The target was prefoldin subunit 2 from Basidiomycota, or possibly one domain of it. Prefoldin is a chaperone that delivers unfolded proteins to a chaperonin.

Target sequence: MQTVASKIGELEAEADEHNLVLTTLQEALQEEPDRKCFRLIGGVLVERTVKDVVPALQTNRDGIRAAVQSLAEQYQNKEKEFETFKSEYQIRVVGRM

The site ran along the target's helices, where nonpolar residues such as Leu11, Leu25, Val50, Ile64 and Leu71 lay among polar ones, and extended to a loop and strands bearing Arg35, Cys37, Arg39 and Arg48. The binder was an 81-residue minibinder with two helices.

Starting binder sequence: GSSKDKKKEKEREERIEEFVERAEELNEDFQQALKKFQKKVKKADDDDDDLEELVEELSKIERNFKKGIRQALREYLKGRQ

Here is the predicted structure of the unmutated complex.
Amino acid sequence: MQTVASKIGELEAEADEHNLVLTTLQEALQEEPDRKCFRLIGGVLVERTVKDVVPALQTNRDGIRAAVQSLAEQYQNKEKEFETFKSEYQIRVVGRM
Amino acid sequence: GSSKDKKKEKEREERIEEFVERAEELNEDFQQALKKFQKKVKKADDDDDDLEELVEELSKIERNFKKGIRQALREYLKGRQ
């Protein structure tokens, strides 16, 4: 059985690997940063550029990093709540004695 | 340019267009999944079992996106070599 902390650690490592994919993509596309691409969307020809793809992927990287940090904070808050509960229980027991 | 050079340039343009199309689909799917995930996180902040499920869900979203982008990039690079 794998702990939540361990799973978050693996997720952080997987998110960091995202940077390698982005770096490889940026290097592969440097020759064509302003090349225009056209897509049919709903019967309408829409202009796209290769350079627009990289910022979108960077936004995705930042989004997943934020999500990972949010889960790590929730884990830490649950630990602090448990530690606070232990302290309050201990103080109540001592205060009665 | 020669007609050979024009043909190579057209094939490169087709590979780039295919990559851009696949990448945009993956970005849209990823952003949609991430938005739904973030709503789940806000609803489930009190339950320990929910946290483990949330971690696994985010891991799947991230792995699916990475797999898709790696596949698209591999197909793009295959045509260069």

All structures and outcomes here came from structure prediction, and binding was never measured. Each mutant was made from, and compared with, the best design so far, called the incumbent. Edited positions always belong to the binder.

## Mutant 1

Asn27 to Phe with Leu51 to Thr was predicted to be deleterious. Asn27 had hydrogen-bonded to target Asn60, while Leu51 had rested against target Val4, Gln74, Tyr75 and Lys78. Phenylalanine cannot make that bond and threonine offers less nonpolar surface, so either could have been responsible. The mutant could not be placed reliably on the target.

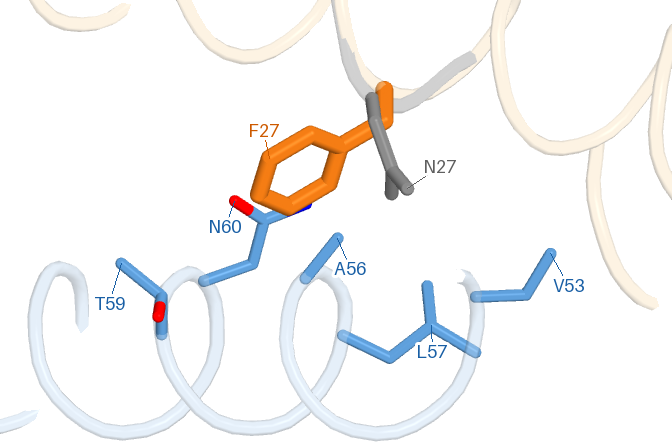
Asn27 to Phe, overlaid on the earlier pose near target Asn60, with the old side chain gray, the new one orange and target residues blue. Each close-up shows one of several predicted models, with close polar atoms joined by dashes; the description keeps to bonds found in a majority of the models.

## Mutant 2

Asp46 to Glu was predicted to be neutral. The aspartate had only grazed target Lys78, and the longer glutamate found no consistent partner, suggesting a peripheral position. The starting design remained the incumbent.

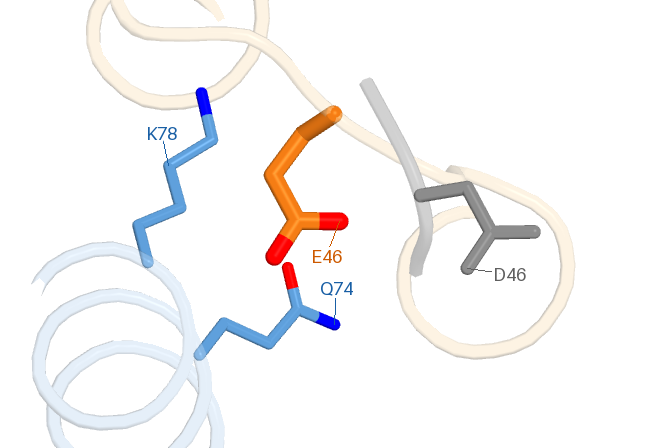
Asp46 to Glu, with target Gln74 and Lys78.

## Mutant 3

Together, Arg12 to Tyr and Val55 to Asp were predicted to be deleterious. Arg12 had formed a salt bridge with target Glu32, and Val55 had nestled against target Lys7, Ile8 and Leu71. No reliable complex emerged. Burying a carboxylate beside nonpolar groups is costly, which made Asp55 a plausible cause, although the edits were not separated.

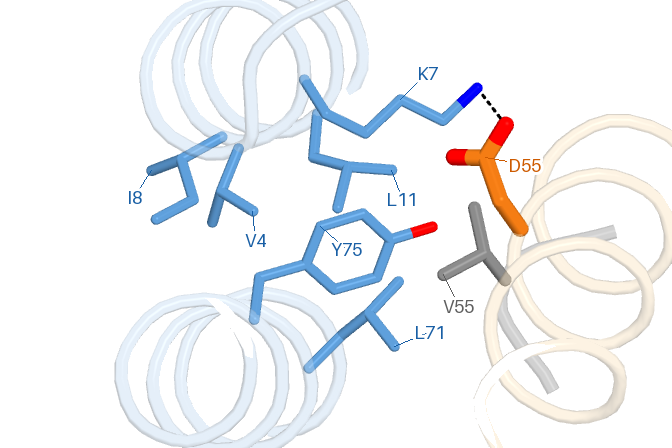
Val55 to Asp, with target Lys7, Ile8 and Leu71.

## Mutant 4

Phe65 to Tyr was predicted to be beneficial. The ring kept its packing against target His18, Leu57 and Asn60, and the side chain gained a hydrogen bond to Asn60. Tyrosine's hydroxyl apparently suited this partly polar pocket well enough to outweigh losses elsewhere, including the bridge from binder Arg12 to target Glu32. This mutant became the incumbent.

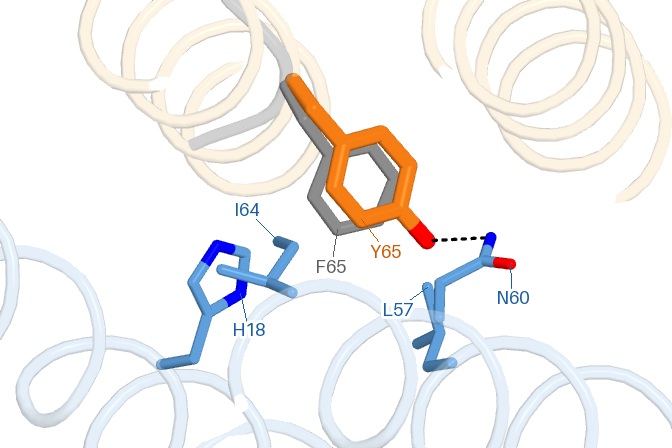
Phe65 to Tyr, with target His18, Leu57 and Asn60.

## Mutant 5

The combination of Phe19 to Lys, Leu58 to Gly and Leu73 to Val was predicted to be strongly deleterious. Phe19 had lain against target Leu25, Leu73 against target Thr24 and Leu25, and Leu58 among target Leu11, Ala67, Val68 and Leu71. The binding arrangement became uncertain. Each edit reduced nonpolar surface, and glycine also tends to destabilize helices, so the damage may have been shared.

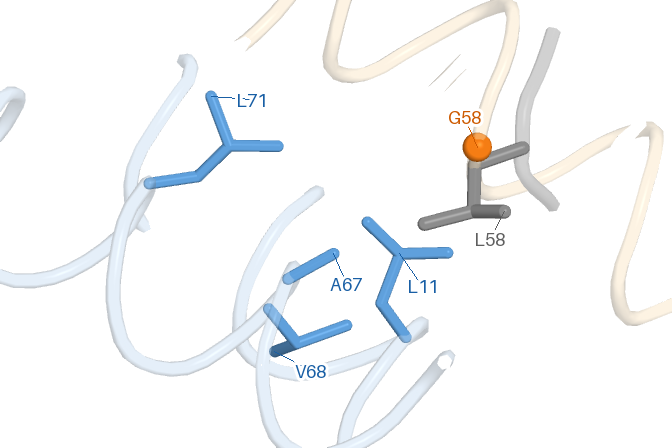
Leu58 to Gly, with target Leu11, Ala67, Val68 and Leu71.

## Mutant 6

Pairing Leu51 to Gln with Leu73 to Ile was predicted to be deleterious. Gln51 still reached target Val4 and Tyr75 but lost Leu71 and Gln74, while Ile73 kept target Leu25 and lost Thr24. A polar amide at one site and altered branching at the other probably fitted less snugly than leucine, and restoring the bridge from binder Arg12 to target Glu32 did not compensate.

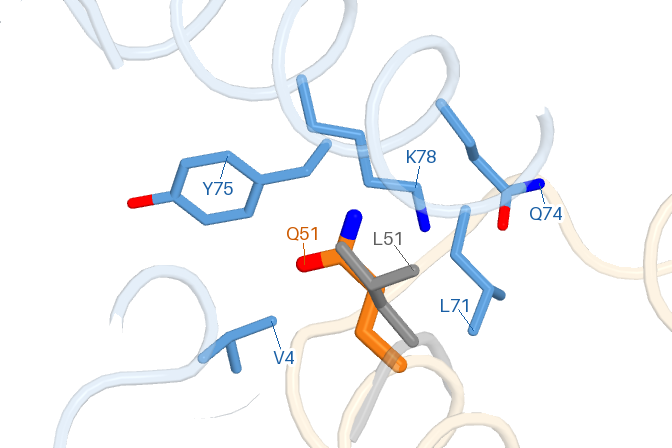
Leu51 to Gln, with target Val4, Leu71, Gln74 and Tyr75.

## Mutant 7

Glu17 to Ala was predicted to be beneficial, and was carried forward. Both side chains touched target Cys37, and binder Tyr65 lost its contact with target Leu57, so the contacts did not explain the gain. Alanine may have stabilized the helix or removed a charge that had no partner on the target.

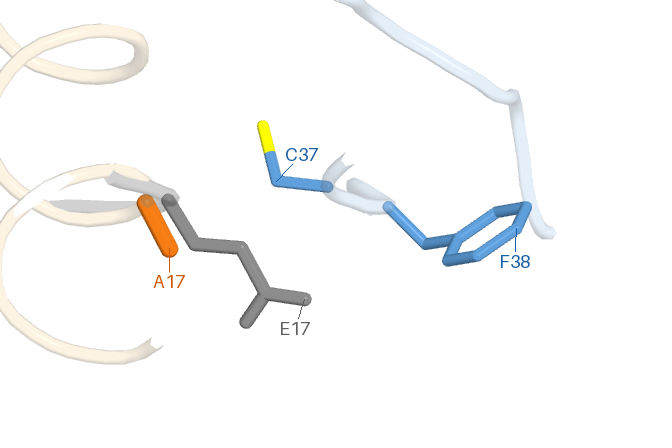
Binder Glu17 to Ala, with target Cys37 and Phe38.

## Mutant 8

For Asp48 to Pro, the predicted effect was deleterious. From the loop between the binder's helices, Asp48 had formed a salt bridge with target Lys78, whereas proline made no lasting contact. The lost charge pair, or proline's restriction of the backbone, could account for the result.

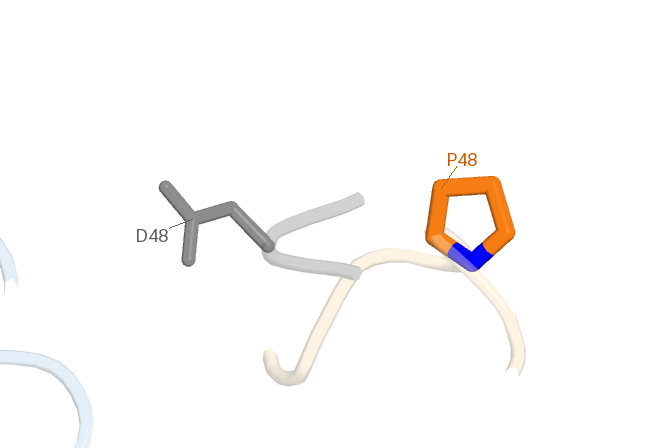
Asp48 to Pro, with the old binder overlaid on the new pose and no target residue near enough to draw.

## Mutant 9

A mutant carrying Glu9 to Asp, Glu24 to Leu and Tyr65 to Phe was predicted to be strongly deleterious. Asp9 lost the salt bridge to target Arg35. Leu24 still touched target Arg48 but could not replace the bridges to Arg39 and Arg48. Phe65 gave up the hydrogen bond to target Asn60, reversing an earlier gain. These polar losses probably added up.

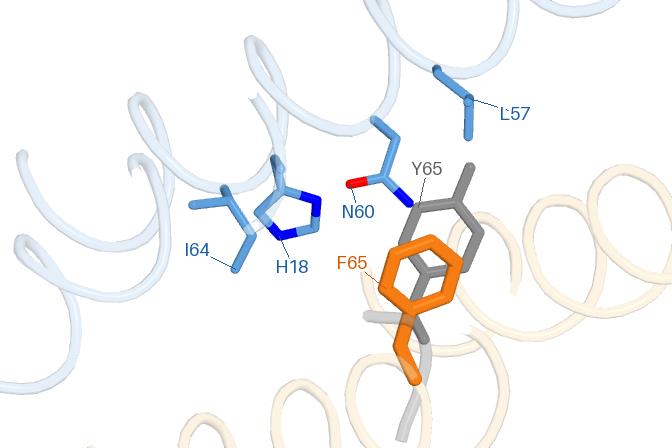
Tyr65 to Phe, with target His18, Leu57 and Asn60.

## Mutant 10

Glu56 to Asp and Tyr76 to Trp were jointly predicted to be beneficial. Glu56 had only brushed target Lys7, whereas Asp56 formed a salt bridge with it. Tyr76 had skimmed target Ala28 and Glu32, whereas the larger tryptophan ring settled against Ala28 and Val50. Either improvement could have mattered, and both edits entered the incumbent.

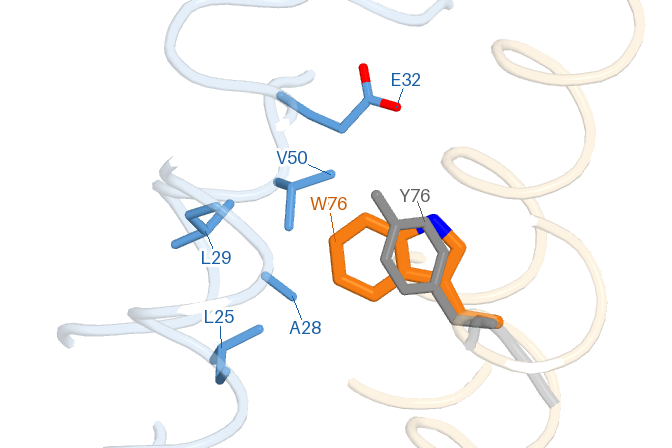
Tyr76 to Trp, with target Ala28, Glu32 and Val50.

## Mutant 11

The prediction for Val41 to Leu was neutral. Valine had scarcely reached target Gln74, and the longer leucine made contact with target Leu71. However, binder Leu51 lost its own contact with Leu71, so packing seemed to have been redistributed without net gain. The incumbent stayed.

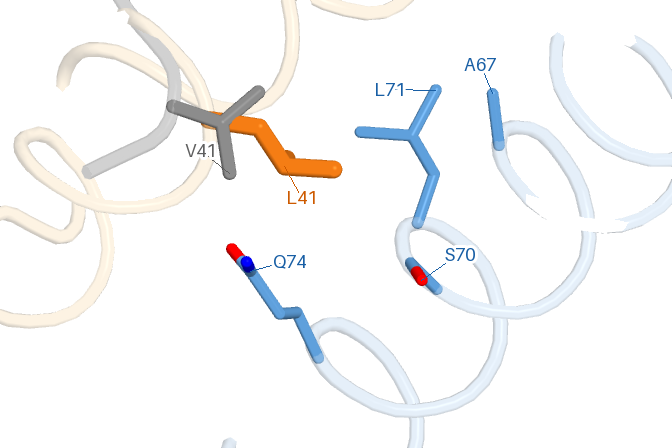
Val41 to Leu, with target Leu71 and Gln74.

## Mutant 12

On its own, Glu9 to Asp was predicted to be neutral and was not kept. The shorter acid hardly reached target Arg35, so that salt bridge appeared dispensable. This pointed to the edits at positions 24 and 65 as the likelier causes of the decline in mutant 9.

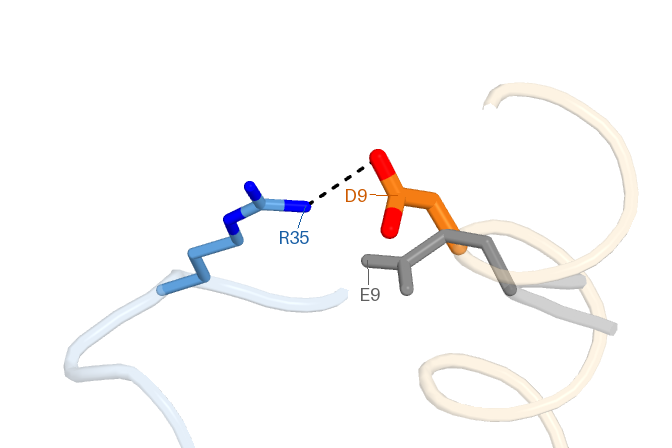
Glu9 to Asp, with target Arg35.

## Mutant 13

Combining Glu9 to Gln, Arg12 to Lys and Glu62 to Met was predicted to be strongly deleterious. Gln9 lost the bridge to target Arg35, while Lys12 preserved the one to target Glu32. Met62 escaped the like charge of target Glu14 and gained packing on Ala15 and Val68, but lost glutamate's hydrogen bond to target His18. Binder Phe19 also slipped off target Val50 and Val53. Since the Arg35 bridge had seemed dispensable, Met62 was the leading suspect, though it was never tested alone.

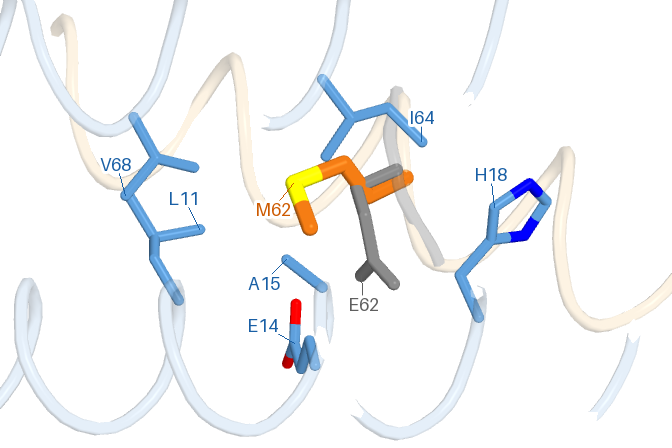
Glu62 to Met, with target Glu14, Ala15, His18 and Val68.

## Mutant 14

Arg70 to Lys was predicted to be neutral, leaving the incumbent in place. Lysine kept the packing against target Val21 but lost the salt bridge to target Glu17. That bridge may have contributed little, as is common for charge pairs exposed to water.

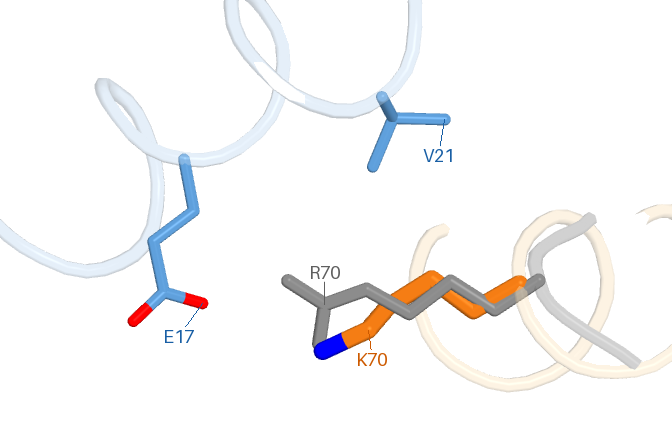
Arg70 to Lys, with target Glu17 and Val21.

## Mutant 15

Tyr65 to Ser was predicted to be deleterious. Serine retained a hydroxyl but only grazed target His18 and Asn60, losing both the packing and the hydrogen bond. Taken with mutant 4, this suggested that the ring both filled the pocket and held the hydroxyl within reach of Asn60.

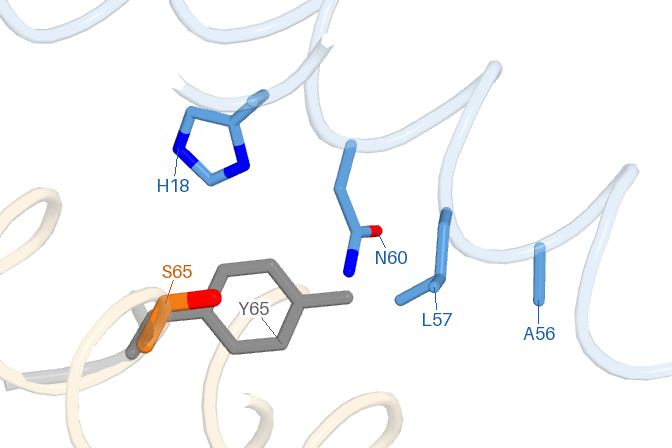
Tyr65 to Ser, with target His18 and Asn60.

## Mutant 16

Leu34 to Phe, Asp47 to Asn and Leu58 to Asp were together predicted to be strongly deleterious. Leu34 had lain against target Gly63, Asp47 had made only slight contact with target Lys78, and Leu58 had filled the patch around target Leu11 and Val68. The model offered no dependable placement. A charge in that nonpolar patch was the likeliest cause, though a bulkier ring at position 34 might also have crowded the target helix.

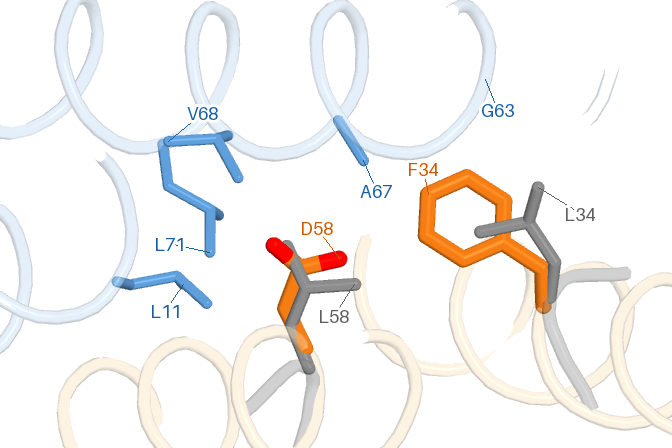
Leu58 to Asp and Leu34 to Phe, overlaid on the earlier pose, with target Leu11, Gly63, Val68 and Leu71.

## Mutant 17

With Phe19 to Ala, Glu24 to Tyr and Ile69 to Met, the predicted effect was strongly deleterious. Ala19 lost phenylalanine's contacts with target Leu25, Val50 and Val53. Tyr24 lay against target Arg48, Asp52 and Val53 but forfeited the bridges to Arg39 and Arg48. Met69 kept the contact with target Leu57, so the first two edits seemed the more probable causes.

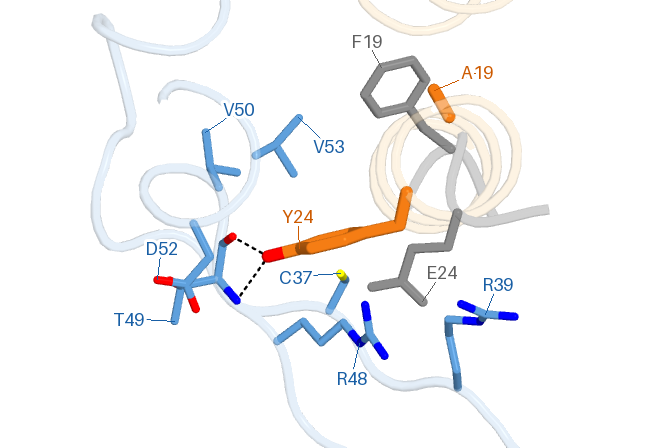
Glu24 to Tyr and Phe19 to Ala, with target Arg39, Arg48, Val50 and Val53.

## Mutant 18

Ile16 to Ser, Glu24 to Asp and Asp46 to Lys were collectively predicted to be beneficial, and all were kept. Asp24 preserved the bridges to target Arg39 and Arg48 and added packing on Arg39. Ser16 gave up most of isoleucine's contact with target Arg35, Cys37 and Val50, and Lys46 lost a backbone hydrogen bond to target Lys78. Elsewhere, binder Trp76 gained target Leu25 and Leu29, and binder Asn27 reached target Ala56. The smaller side chains may have let the binder settle closer, but no single edit could be credited.

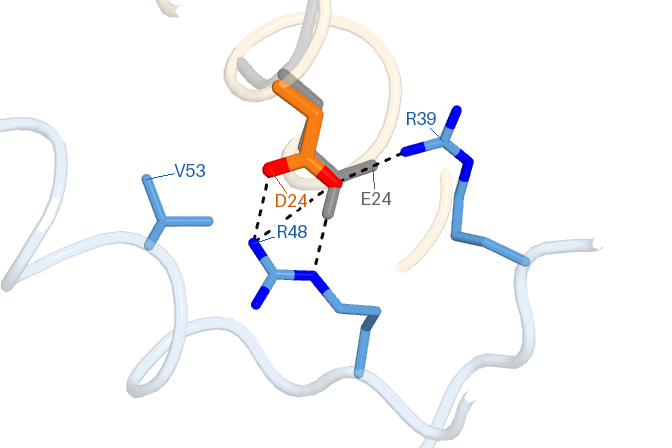
Glu24 to Asp, with target Arg39, Arg48 and Val53.

## The final design

Mutant 18 was the best overall, predicted to be far better than the start and to form a confidently modelled interface. It carried Ser16, Ala17, Asp24, Lys46, Asp56, Tyr65 and Trp76.

Final binder sequence: GSSKDKKKEKEREERSAEFVERADELNEDFQQALKKFQKKVKKADKDDDDLEELVDELSKIERNYKKGIRQALREWLKGRQ

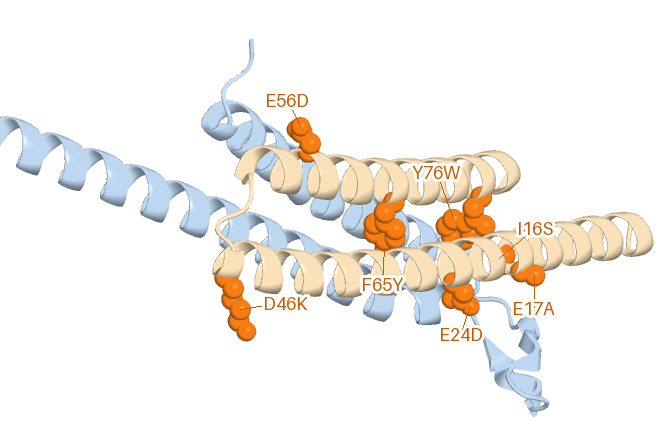
The final complex, with the target pale blue, the binder pale orange and side chains that differ from the start as orange spheres.

## What the predictions favored

The predictions favored nonpolar side chains along the target's helices. Binder Leu51, Val55 and Leu58 covered the surface around target Val4, Leu11 and Leu71, while binder Phe19, Leu73 and Trp76 gathered around target Leu25. Mutants that made these positions smaller or more polar fared worse, although always with other edits present.

The favored polar groups had specific partners: an acid at binder position 24 for target Arg39 and Arg48, Asp48 for target Lys78, Asp56 for target Lys7, Asn27 for target Asn60, and probably Glu62 for target His18. The clearest single-edit evidence supported tyrosine at binder position 65, which supplied both ring and hydroxyl, and alanine at 17. Binder positions 9, 41, 46 and 70 tolerated conservative changes.

The predictions argued against acids in the nonpolar patches, an uncharged residue facing the target's arginine pair, serine at binder position 65 and proline at binder position 48.